Interviewer: What chemical problem does this site pose?

Designer: The target, an AsnC family protein from unclassified Candidatus Bathyarchaeota, presents strands with exposed backbone and hydrophobic side chains, flanked by charges. A binder has to satisfy all three with one surface. Every structure and binding outcome here is a computed prediction, not a measurement.

Interviewer: The target sequence is: MSERPVKAYILAIVRRGTEHDVAQRIRKFEDVTEVLITYGMWDIAARIETESLGKLDKIITDIRRITEIEQTNTLIGA

The starting nanobody is: EVQLQASGGGFVQPGGSLRLSCAASGYIGSFPLVGWFRQAPGKEREFVSAIPTRGPPTTYYADSVKGRFTISRDNSKNTVYLQMNSLRAEDTATYYCAPAVTIGGEIFYYDLPYWGQGTQVTVSS

Predicted structure:
């Protein structure tokens, strides 16, 4: 059984010019395994691998407190 | 914004069958896949099945339901179906449908608000 069976992506649109700063801040969260700066509809895609949906909710909530984030969407692994 | 609503649940004896429907409020093809998920009391949500909204109907099933459940779609009705046969007590759950994508061969589903209230399936003798 995987130690971190819950997999997710958080997708974010951020304030113009803050992409690298926000990506750096997201990388510091526990259980964030990859952060990419993207081009297109979303500015940042971050992969999260964690132990429970409850912990995932906490991580997502904490990331959303980053002021420069304007919009997010979450993809949850099946 | 496209919303999906699951319906068709009910009470059934072990070995019985039910067919669930997932109706979209908008163009269902806005997402690559629609999936069925279920959650039993005290358990986390689990994947059941998924089907592409367009193109070849390459279906996906959780191992726990293969051979018993069949996912299908009707493009003319903007609706996805889940035929559940040989039902067992462990299939008891609230069933939800949600839009989904694949990333690196893994299925990911969009978080709320796309999910409706779901439909209850209770399998009991």
């Amino acid at each position: 059984m995987s130690e971190r069976p819950v997999k997710a992506y958080i997708l974010a649109i951020v304030r113009r010019g803050t992409e690298h700063d926000v990506a750096q801040r997201i990388r510091k969260f526990e259980d964030v395994t990859e952060v990419l700066i993207t081009y297109g509809m979303w500015d940042i895609a971050a992969r999260i691998e964690t132990e429970s949906l409850g912990k995932l909710d906490k991580i997502i909530t904490d990331i959303r407190r980053i002021t420069e984030i304007e919009q997010t969407n979450t993809l949850i692994g099946a | 914004e496209v919303q999906l609503q699951a319906s068709g649940g009910g009470f059934v004896q072990p070995g019985g069958s039910l067919r669930l429907s997932c109706a979209a409020s908008g163009y269902i093809g806005s997402f690559p896949l629609v999936g069925w998920f279920r959650q039993a009391p005290g358990k986390e949500r689990e994947f059941v099945s998924a089907i592409p909204t367009r193109g070849p109907p390459t279906t996906y099933y959780a191992d726990s339901v293969k051979g018993r459940f069949t996912i299908s779609r009707d493009n003319s009705k903007n609706t996805v179906y889940l035929q559940m046969n040989s039902l067992r007590a462990e299939d008891t759950a609230t069933y939800y449908c949600a839009p989904a994508v694949t990333i690196g061969g893994e299925i990911f589903y969009y978080d709320l608000p796309y999910w409706g209230q779901g439909t209850q399936v209770t399998v009991s003798s």

With each chain numbered sequentially, how do they meet?

Designer: Mainly through the binder's CDR3 loop, which pairs with the target's backbone between Thr74 and Ala78. Replacements are always in the binder, and the residues they touch are the target's. Each variant is built on the best design so far, the reference.

Interviewer: How does Phe108Ile + Tyr109Phe + Tyr110Lys + Asp111Glu fare? Phe108 nestles among Lys7, Ala8, Tyr9, Leu75, Ile76 and Gly77. Tyr109 covers Ile76 through Ala78, Tyr110 meets Asn73 and Leu75, and Asp111 touches Thr74 and Ile76.

Designer: It is predicted to fare far worse, with no reliable binding mode. Four neighbouring contacts change together, so none can be singled out.

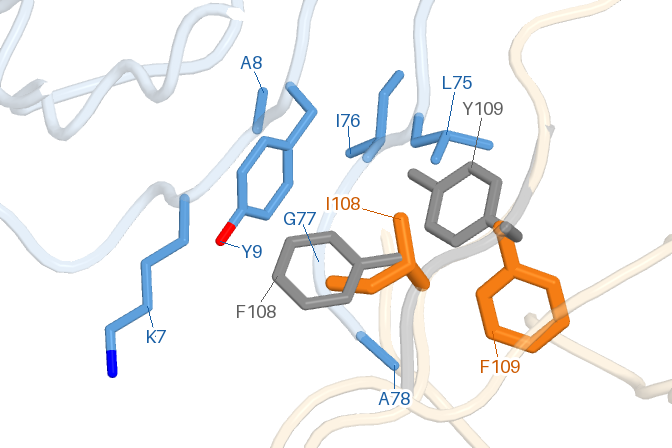
Phe108Ile + Tyr109Phe overlaid on the earlier pose near target Tyr9 and Ile76, with old side chains gray, new ones orange and target residues blue. The close-ups each come from a single predicted structure, whose polar contacts are dashed; a bond that most other predictions lack is treated as absent in the text.

Interviewer: What happens to affinity with Tyr109Trp + Tyr110Ala, replacing the rings on Ile76 and Leu75?

Designer: Predicted affinity falls. Trp109 keeps the backbone hydrogen bond to Ile76 but loses the packing, and Ala110 only grazes Thr74 and Leu75. Binder Glu44 and Ile107 lose packing too. Less hydrophobic surface is probably buried.

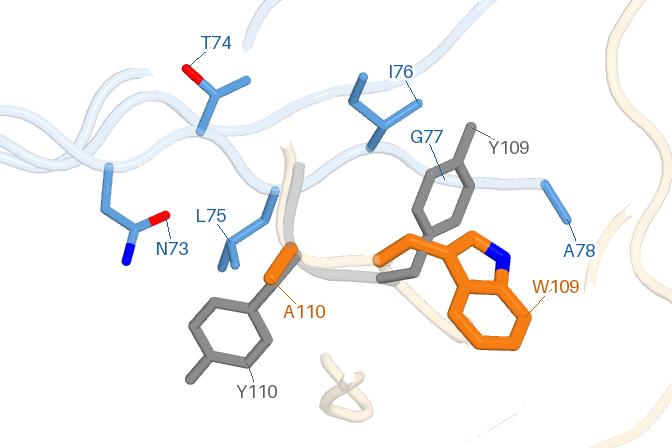
Tyr109Trp + Tyr110Ala beside target Asn73 through Ala78.

Interviewer: Asp111 bonds to Thr74 through its backbone and rests against Ile76. Is Asp111Arg likely to strengthen binding?

Designer: No, it is predicted to be about neutral, so the reference stays. The backbone bond survives, as it needs no particular side chain, but arginine leaves Ile76 and sits near the target's equally positive Arg64.

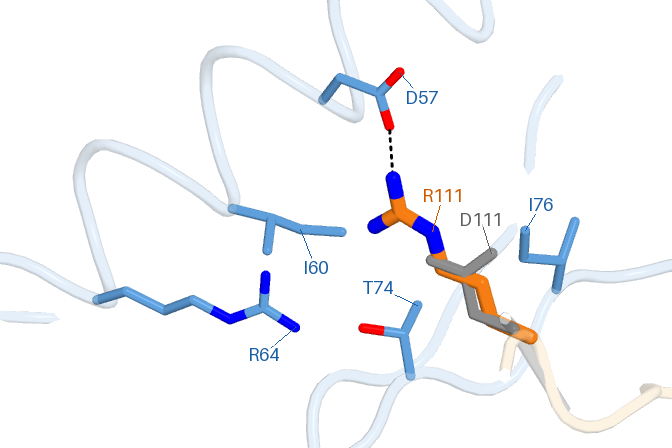
Asp111Arg with target Asp57, Arg64 and Thr74.

Interviewer: How does Pro52Ser + Thr102Val + Tyr110Trp + Asp111Arg compare? Pro52, in CDR2, and Thr102, in CDR3, have no steady contact; the other two lie along Asn73 through Ile76.

Designer: It fares better in the prediction and becomes the reference. Arg111 now forms a salt bridge with Asp57 and touches Ile76, while Trp110 and binder Val101 rest on Leu75. Ser52 and Val102 make no steady contact. Arginine alone was neutral, so the gain apparently needs at least one other replacement.

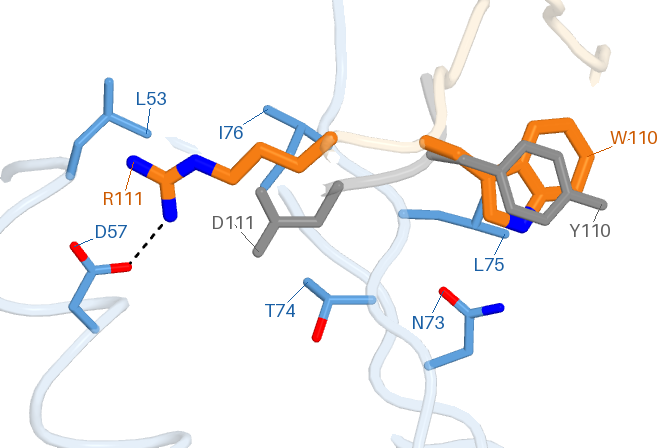
Asp111Arg + Tyr110Trp near target Asp57, Leu75 and Ile76.

Interviewer: What does Glu106Ser + Tyr109Phe + Trp110His + Arg111Tyr do to affinity? Glu106 forms salt bridges with Lys7 and Arg47, Tyr109 covers Ile76 and Ala78, Trp110 covers Leu75, and Arg111 pairs with Asp57.

Designer: Modelled affinity drops. Tyr111 hydrogen-bonds to Asp57 and packs broadly, and His110 still meets Leu75, but Ser106 loses contact and Phe109 stops packing against Ile76. Giving up the salt bridges may contribute.

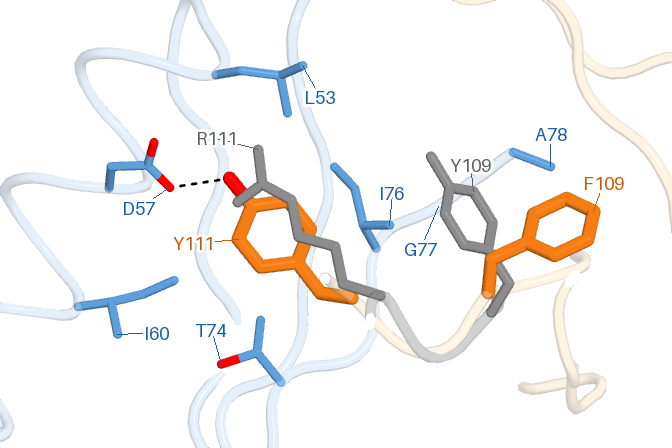
Arg111Tyr + Tyr109Phe near target Asp57, Ile60 and Ile76.

Interviewer: Is Arg54Gly + Trp110Tyr + Arg111Ser + Pro113Asp likely to help? Binder Arg54 and Pro113 have no steady partner, while Trp110 and Arg111 hold Leu75 and Asp57.

Designer: No, it is predicted to weaken binding. Tyr110 meets Asn73 and Leu75, but Ser111 merely brushes Thr74. Serine is short and uncharged, so the missing Asp57 bridge is one plausible cost.

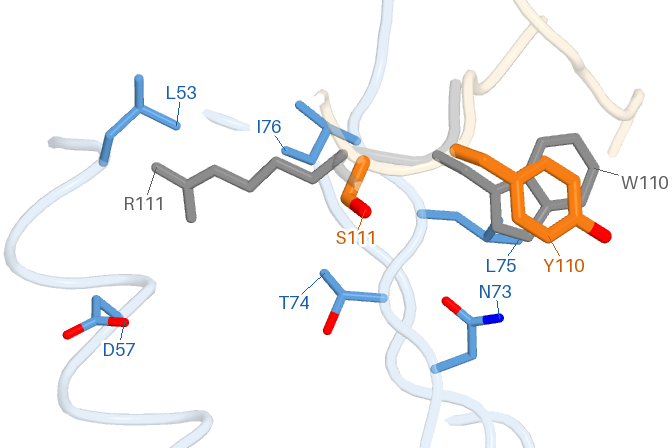
Arg111Ser + Trp110Tyr near target Asp57, Asn73 and Leu75.

Interviewer: How does Tyr109Trp + Arg111Gly fare? Both old residues touch Ile76, and the arginine also reaches Asp57.

Designer: Far worse, by prediction. Both positions make backbone bonds, but the salt bridge and their Ile76 packing vanish. Binder Phe47 and Ile107 slip off Ala78, and Val101 off Leu75. Backbone pairing alone seems insufficient.

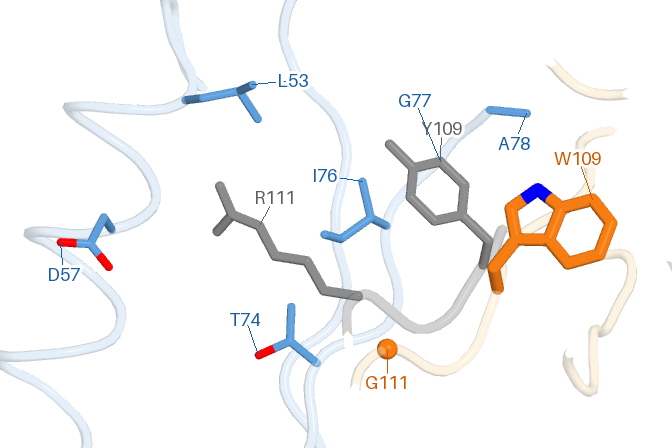
Tyr109Trp + Arg111Gly near target Asp57, Thr74 and Ile76.

Interviewer: What happens to affinity with Phe108Ile + Tyr109Phe? Phe108 lies between Tyr9 and Leu75, and Tyr109 on Ile76 and Ala78.

Designer: Computed affinity falls steeply, and no dependable pose emerges. Phe109 appeared earlier in a variant that kept its pose, which casts suspicion on Ile108. A branched side chain may not fill the space of a flat ring.

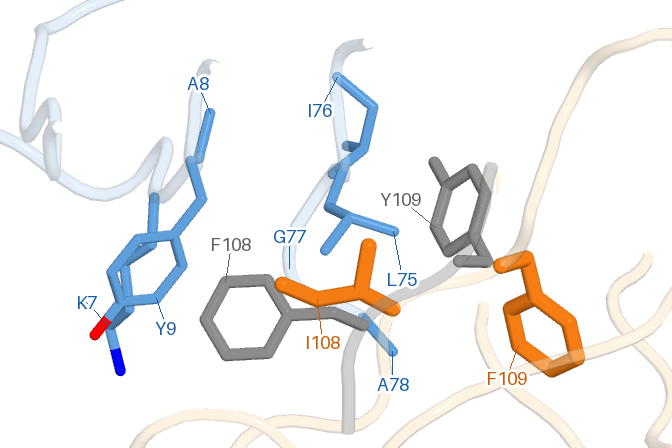
Phe108Ile + Tyr109Phe overlaid on the earlier pose near target Tyr9, Leu75 and Ile76.

Interviewer: Is Phe108Leu + Tyr109Leu, at those same contacts, likely to strengthen binding?

Designer: No, it is predicted to weaken it greatly, again leaving the pose uncertain. Leucine is hydrophobic too, so this pair of positions probably needs aromatic size or shape as well.

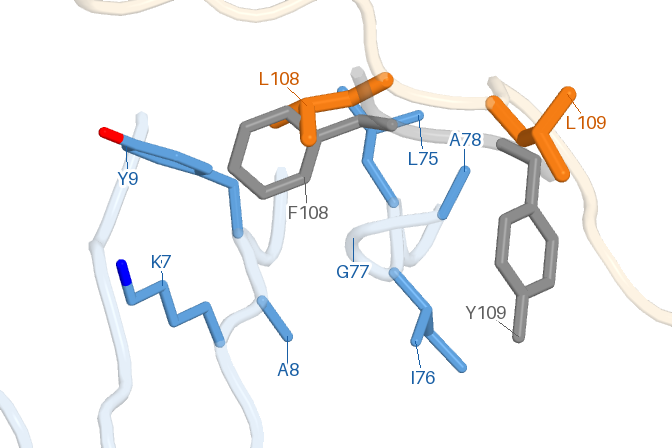
Phe108Leu + Tyr109Leu with target Tyr9 and Leu75 through Ala78.

Interviewer: How does Ile103Val + Ile107Tyr + Tyr109Ile + Trp110Gly compare? Ile103 touches Tyr9, Ile107 bonds to and rests on Ala78, and the rings cover Ile76 and Leu75.

Designer: It is modelled as far worse, with no trustworthy placement. Phe108 remains, so it apparently cannot hold the interface when its neighbours change this much.

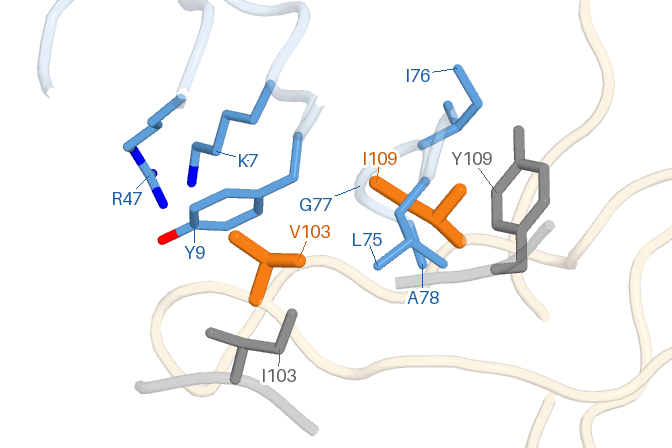
Tyr109Ile + Ile103Val overlaid on the earlier pose near target Tyr9 and Ile76.

Interviewer: What does Tyr109Arg alone do to affinity, replacing the ring on Ile76 and Ala78?

Designer: Predicted affinity falls. Arginine keeps the backbone bond and touches Ile76, but loses Ala78 and finds no salt bridge. A flexible, charged chain probably covers this nonpolar patch less well.

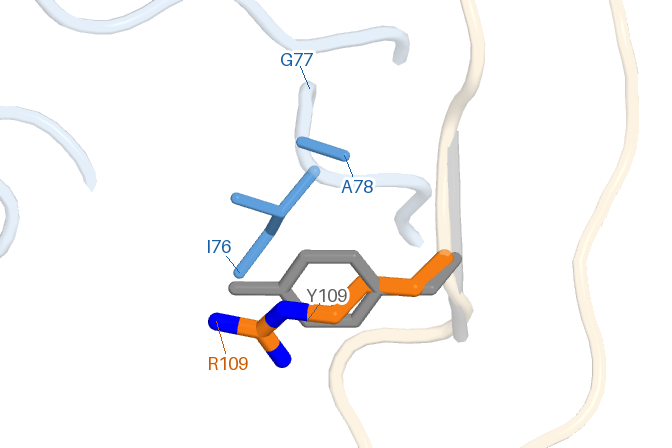
Tyr109Arg beside target Ile76, Gly77 and Ala78.

Interviewer: Is Ile107Val + Phe108Leu + Tyr109Leu + Arg111Ser likely to help? The old residues contact Ala78, Tyr9, Ile76 and Asp57, respectively.

Designer: No, binding is expected to be much weaker, and the pose is unresolved. The leucine pair already did that, so we learn little about the other two replacements.

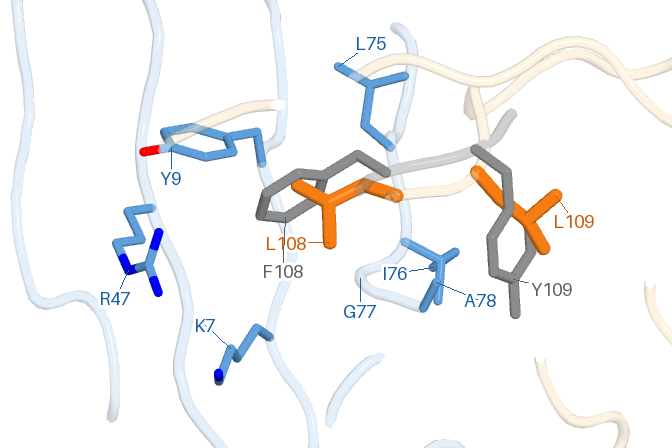
Phe108Leu + Tyr109Leu overlaid on the earlier pose near target Tyr9, Leu75 and Ile76.

Interviewer: How does Pro113Ala fare? This CDR3 proline has no steady target contact.

Designer: It is predicted to fare better and becomes the reference. The contacts don't explain why: Ala113 has no steady partner, Phe108 loses Lys7, and Arg111 nears the target's Arg64. Removing proline's rigid ring may let the loop settle differently.

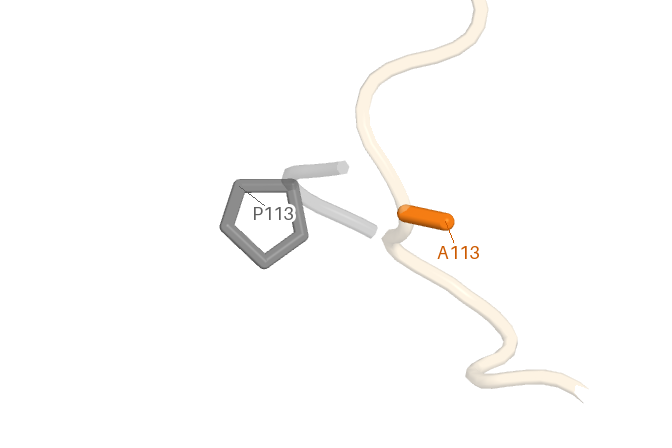
Pro113Ala, with no target residue close enough to be drawn.

Interviewer: What happens to affinity with Tyr109Phe alone, removing the hydroxyl from the ring on Ile76 and Ala78?

Designer: Computed affinity declines. The backbone bond and Ala78 contact remain, but Ile76 packing goes, even as Phe108 regains Lys7 and Trp110 reaches Leu11. The hydroxyl may help seat the ring, though it shows no hydrogen bond to the target.

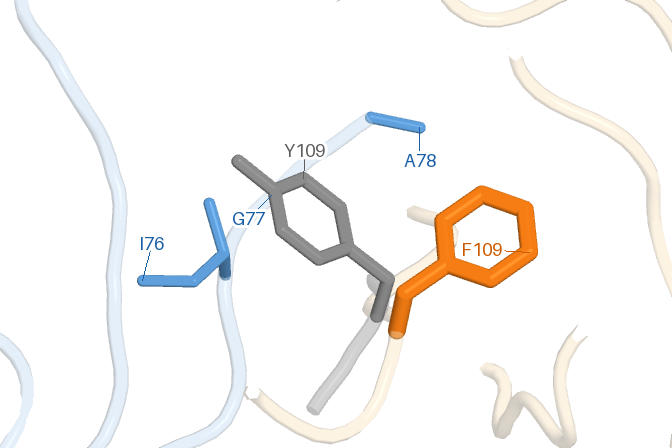
Tyr109Phe beside target Ile76, Gly77 and Ala78.

Interviewer: Is Phe108Ile + Arg111Glu likely to strengthen binding? Phe108 sits among Ala8, Tyr9 and Leu75 through Gly77, while Arg111 bridges to Asp57 and touches Ile60, Thr74 and Ile76.

Designer: No, a large loss is predicted, with no credible pose. Glutamate could be repelled by Asp57, but the starting design tolerated an acid here, so the missing ring is the likelier cause.

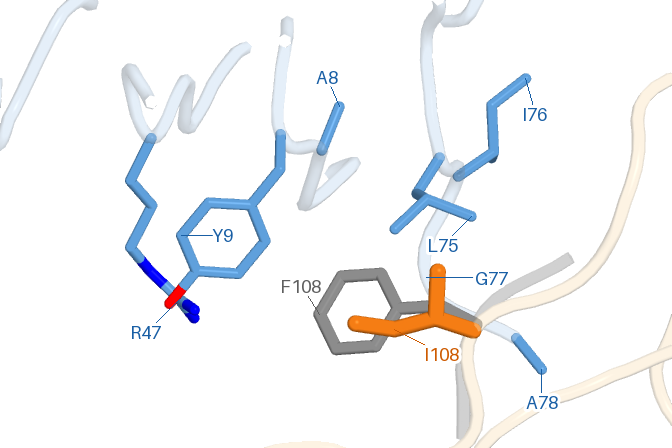
Phe108Ile overlaid on the earlier pose near target Tyr9, Leu75 and Ile76.

Interviewer: How does Leu33Ala + Ile103Val compare? Leu33, in CDR1, has no steady contact, and Ile103 leans on Tyr9.

Designer: It fares better in the model and becomes the reference. Val103 keeps Tyr9, Trp110 gains Leu11, and Arg111 no longer sits close to Arg64. Smaller side chains may let the loop seat better, though neither replacement can be credited alone.

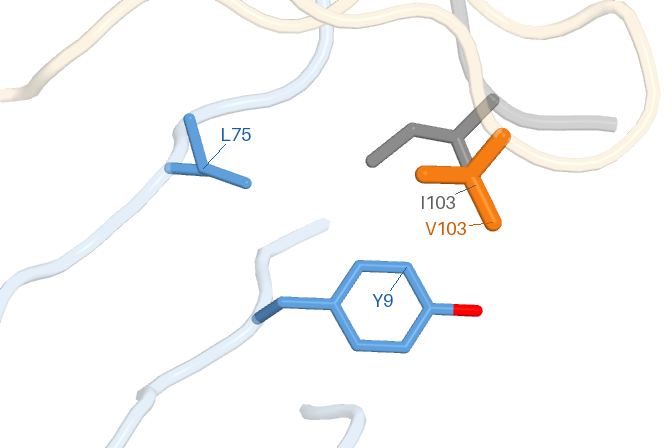
Ile103Val with target Tyr9 and Leu75.

Interviewer: What does Trp110Tyr + Arg111Ser do to affinity? Trp110 spans Leu11, Asn73, Thr74 and Leu75, and Arg111 holds Asp57, Thr74 and Ile76.

Designer: Predicted affinity falls sharply. Ser111 keeps Thr74 and Ile76 but loses the salt bridge, and Tyr110 reaches only Asn73 and Leu75. The smaller ring, the missing charge or both could be responsible.

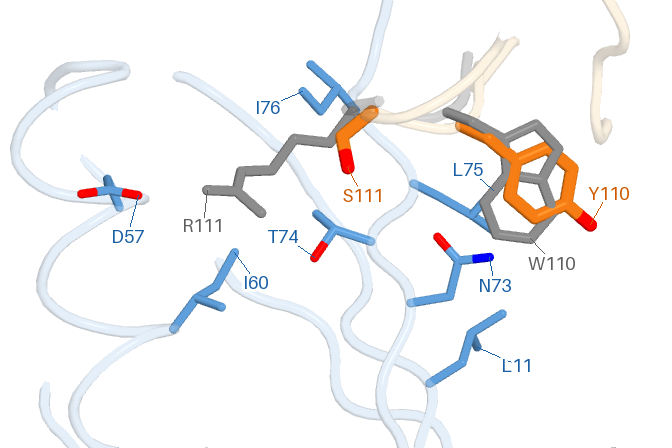
Arg111Ser + Trp110Tyr near target Leu11, Asp57 and Leu75.

Interviewer: Is Tyr109Trp alone, enlarging the ring on Ile76 and Ala78, likely to strengthen binding?

Designer: No, it is predicted to weaken it greatly. Tryptophan keeps the backbone bond and both contacts, even adding Gly77, so the contacts don't account for the loss. Its bulk may fit less comfortably than tyrosine.

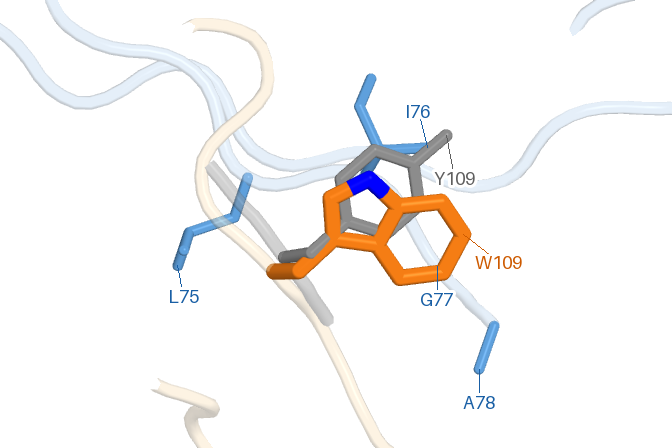
Tyr109Trp beside target Leu75 through Ala78.

Interviewer: Which design is best overall?

Designer: The one carrying Leu33Ala + Pro52Ser + Thr102Val + Ile103Val + Tyr110Trp + Asp111Arg + Pro113Ala. It is predicted to bind far better than the start, with a confidently modelled interface.

Its sequence is: EVQLQASGGGFVQPGGSLRLSCAASGYIGSFPAVGWFRQAPGKEREFVSAISTRGPPTTYYADSVKGRFTISRDNSKNTVYLQMNSLRAEDTATYYCAPAVVVGGEIFYWRLAYWGQGTQVTVSS

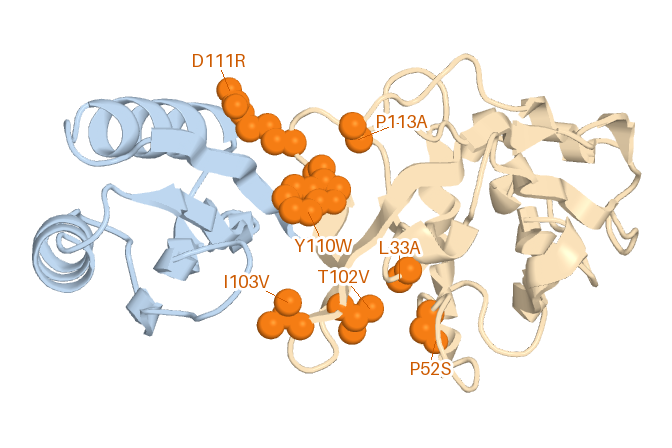
The final complex, with the target pale blue, the binder pale orange and side chains that differ from the start as orange spheres.

Interviewer: What does this target want from a binder?

Designer: The predictions favor a CDR3 whose residues 107, 109 and 111 pair with the target's backbone at Ala78, Ile76 and Thr74. They favor Phe108 between Tyr9 and Leu75, although it is never replaced alone, and specifically tyrosine at 109. Tryptophan at 110 spanning Leu11 and Leu75, together with arginine at 111 reaching Asp57, is preferred over the smaller pairs tried.

Around that core, the best design keeps acidic Glu106 facing Lys7 and Arg47, with hydrophobic support from binder Val101 on Leu75, Val103 on Tyr9, and Phe47 and Ile107 on Ala78. Alanine is favored over proline at 113. The predictions argue against isoleucine or leucine at 108, against phenylalanine, tryptophan or arginine at 109, and against shrinking several contact residues at once.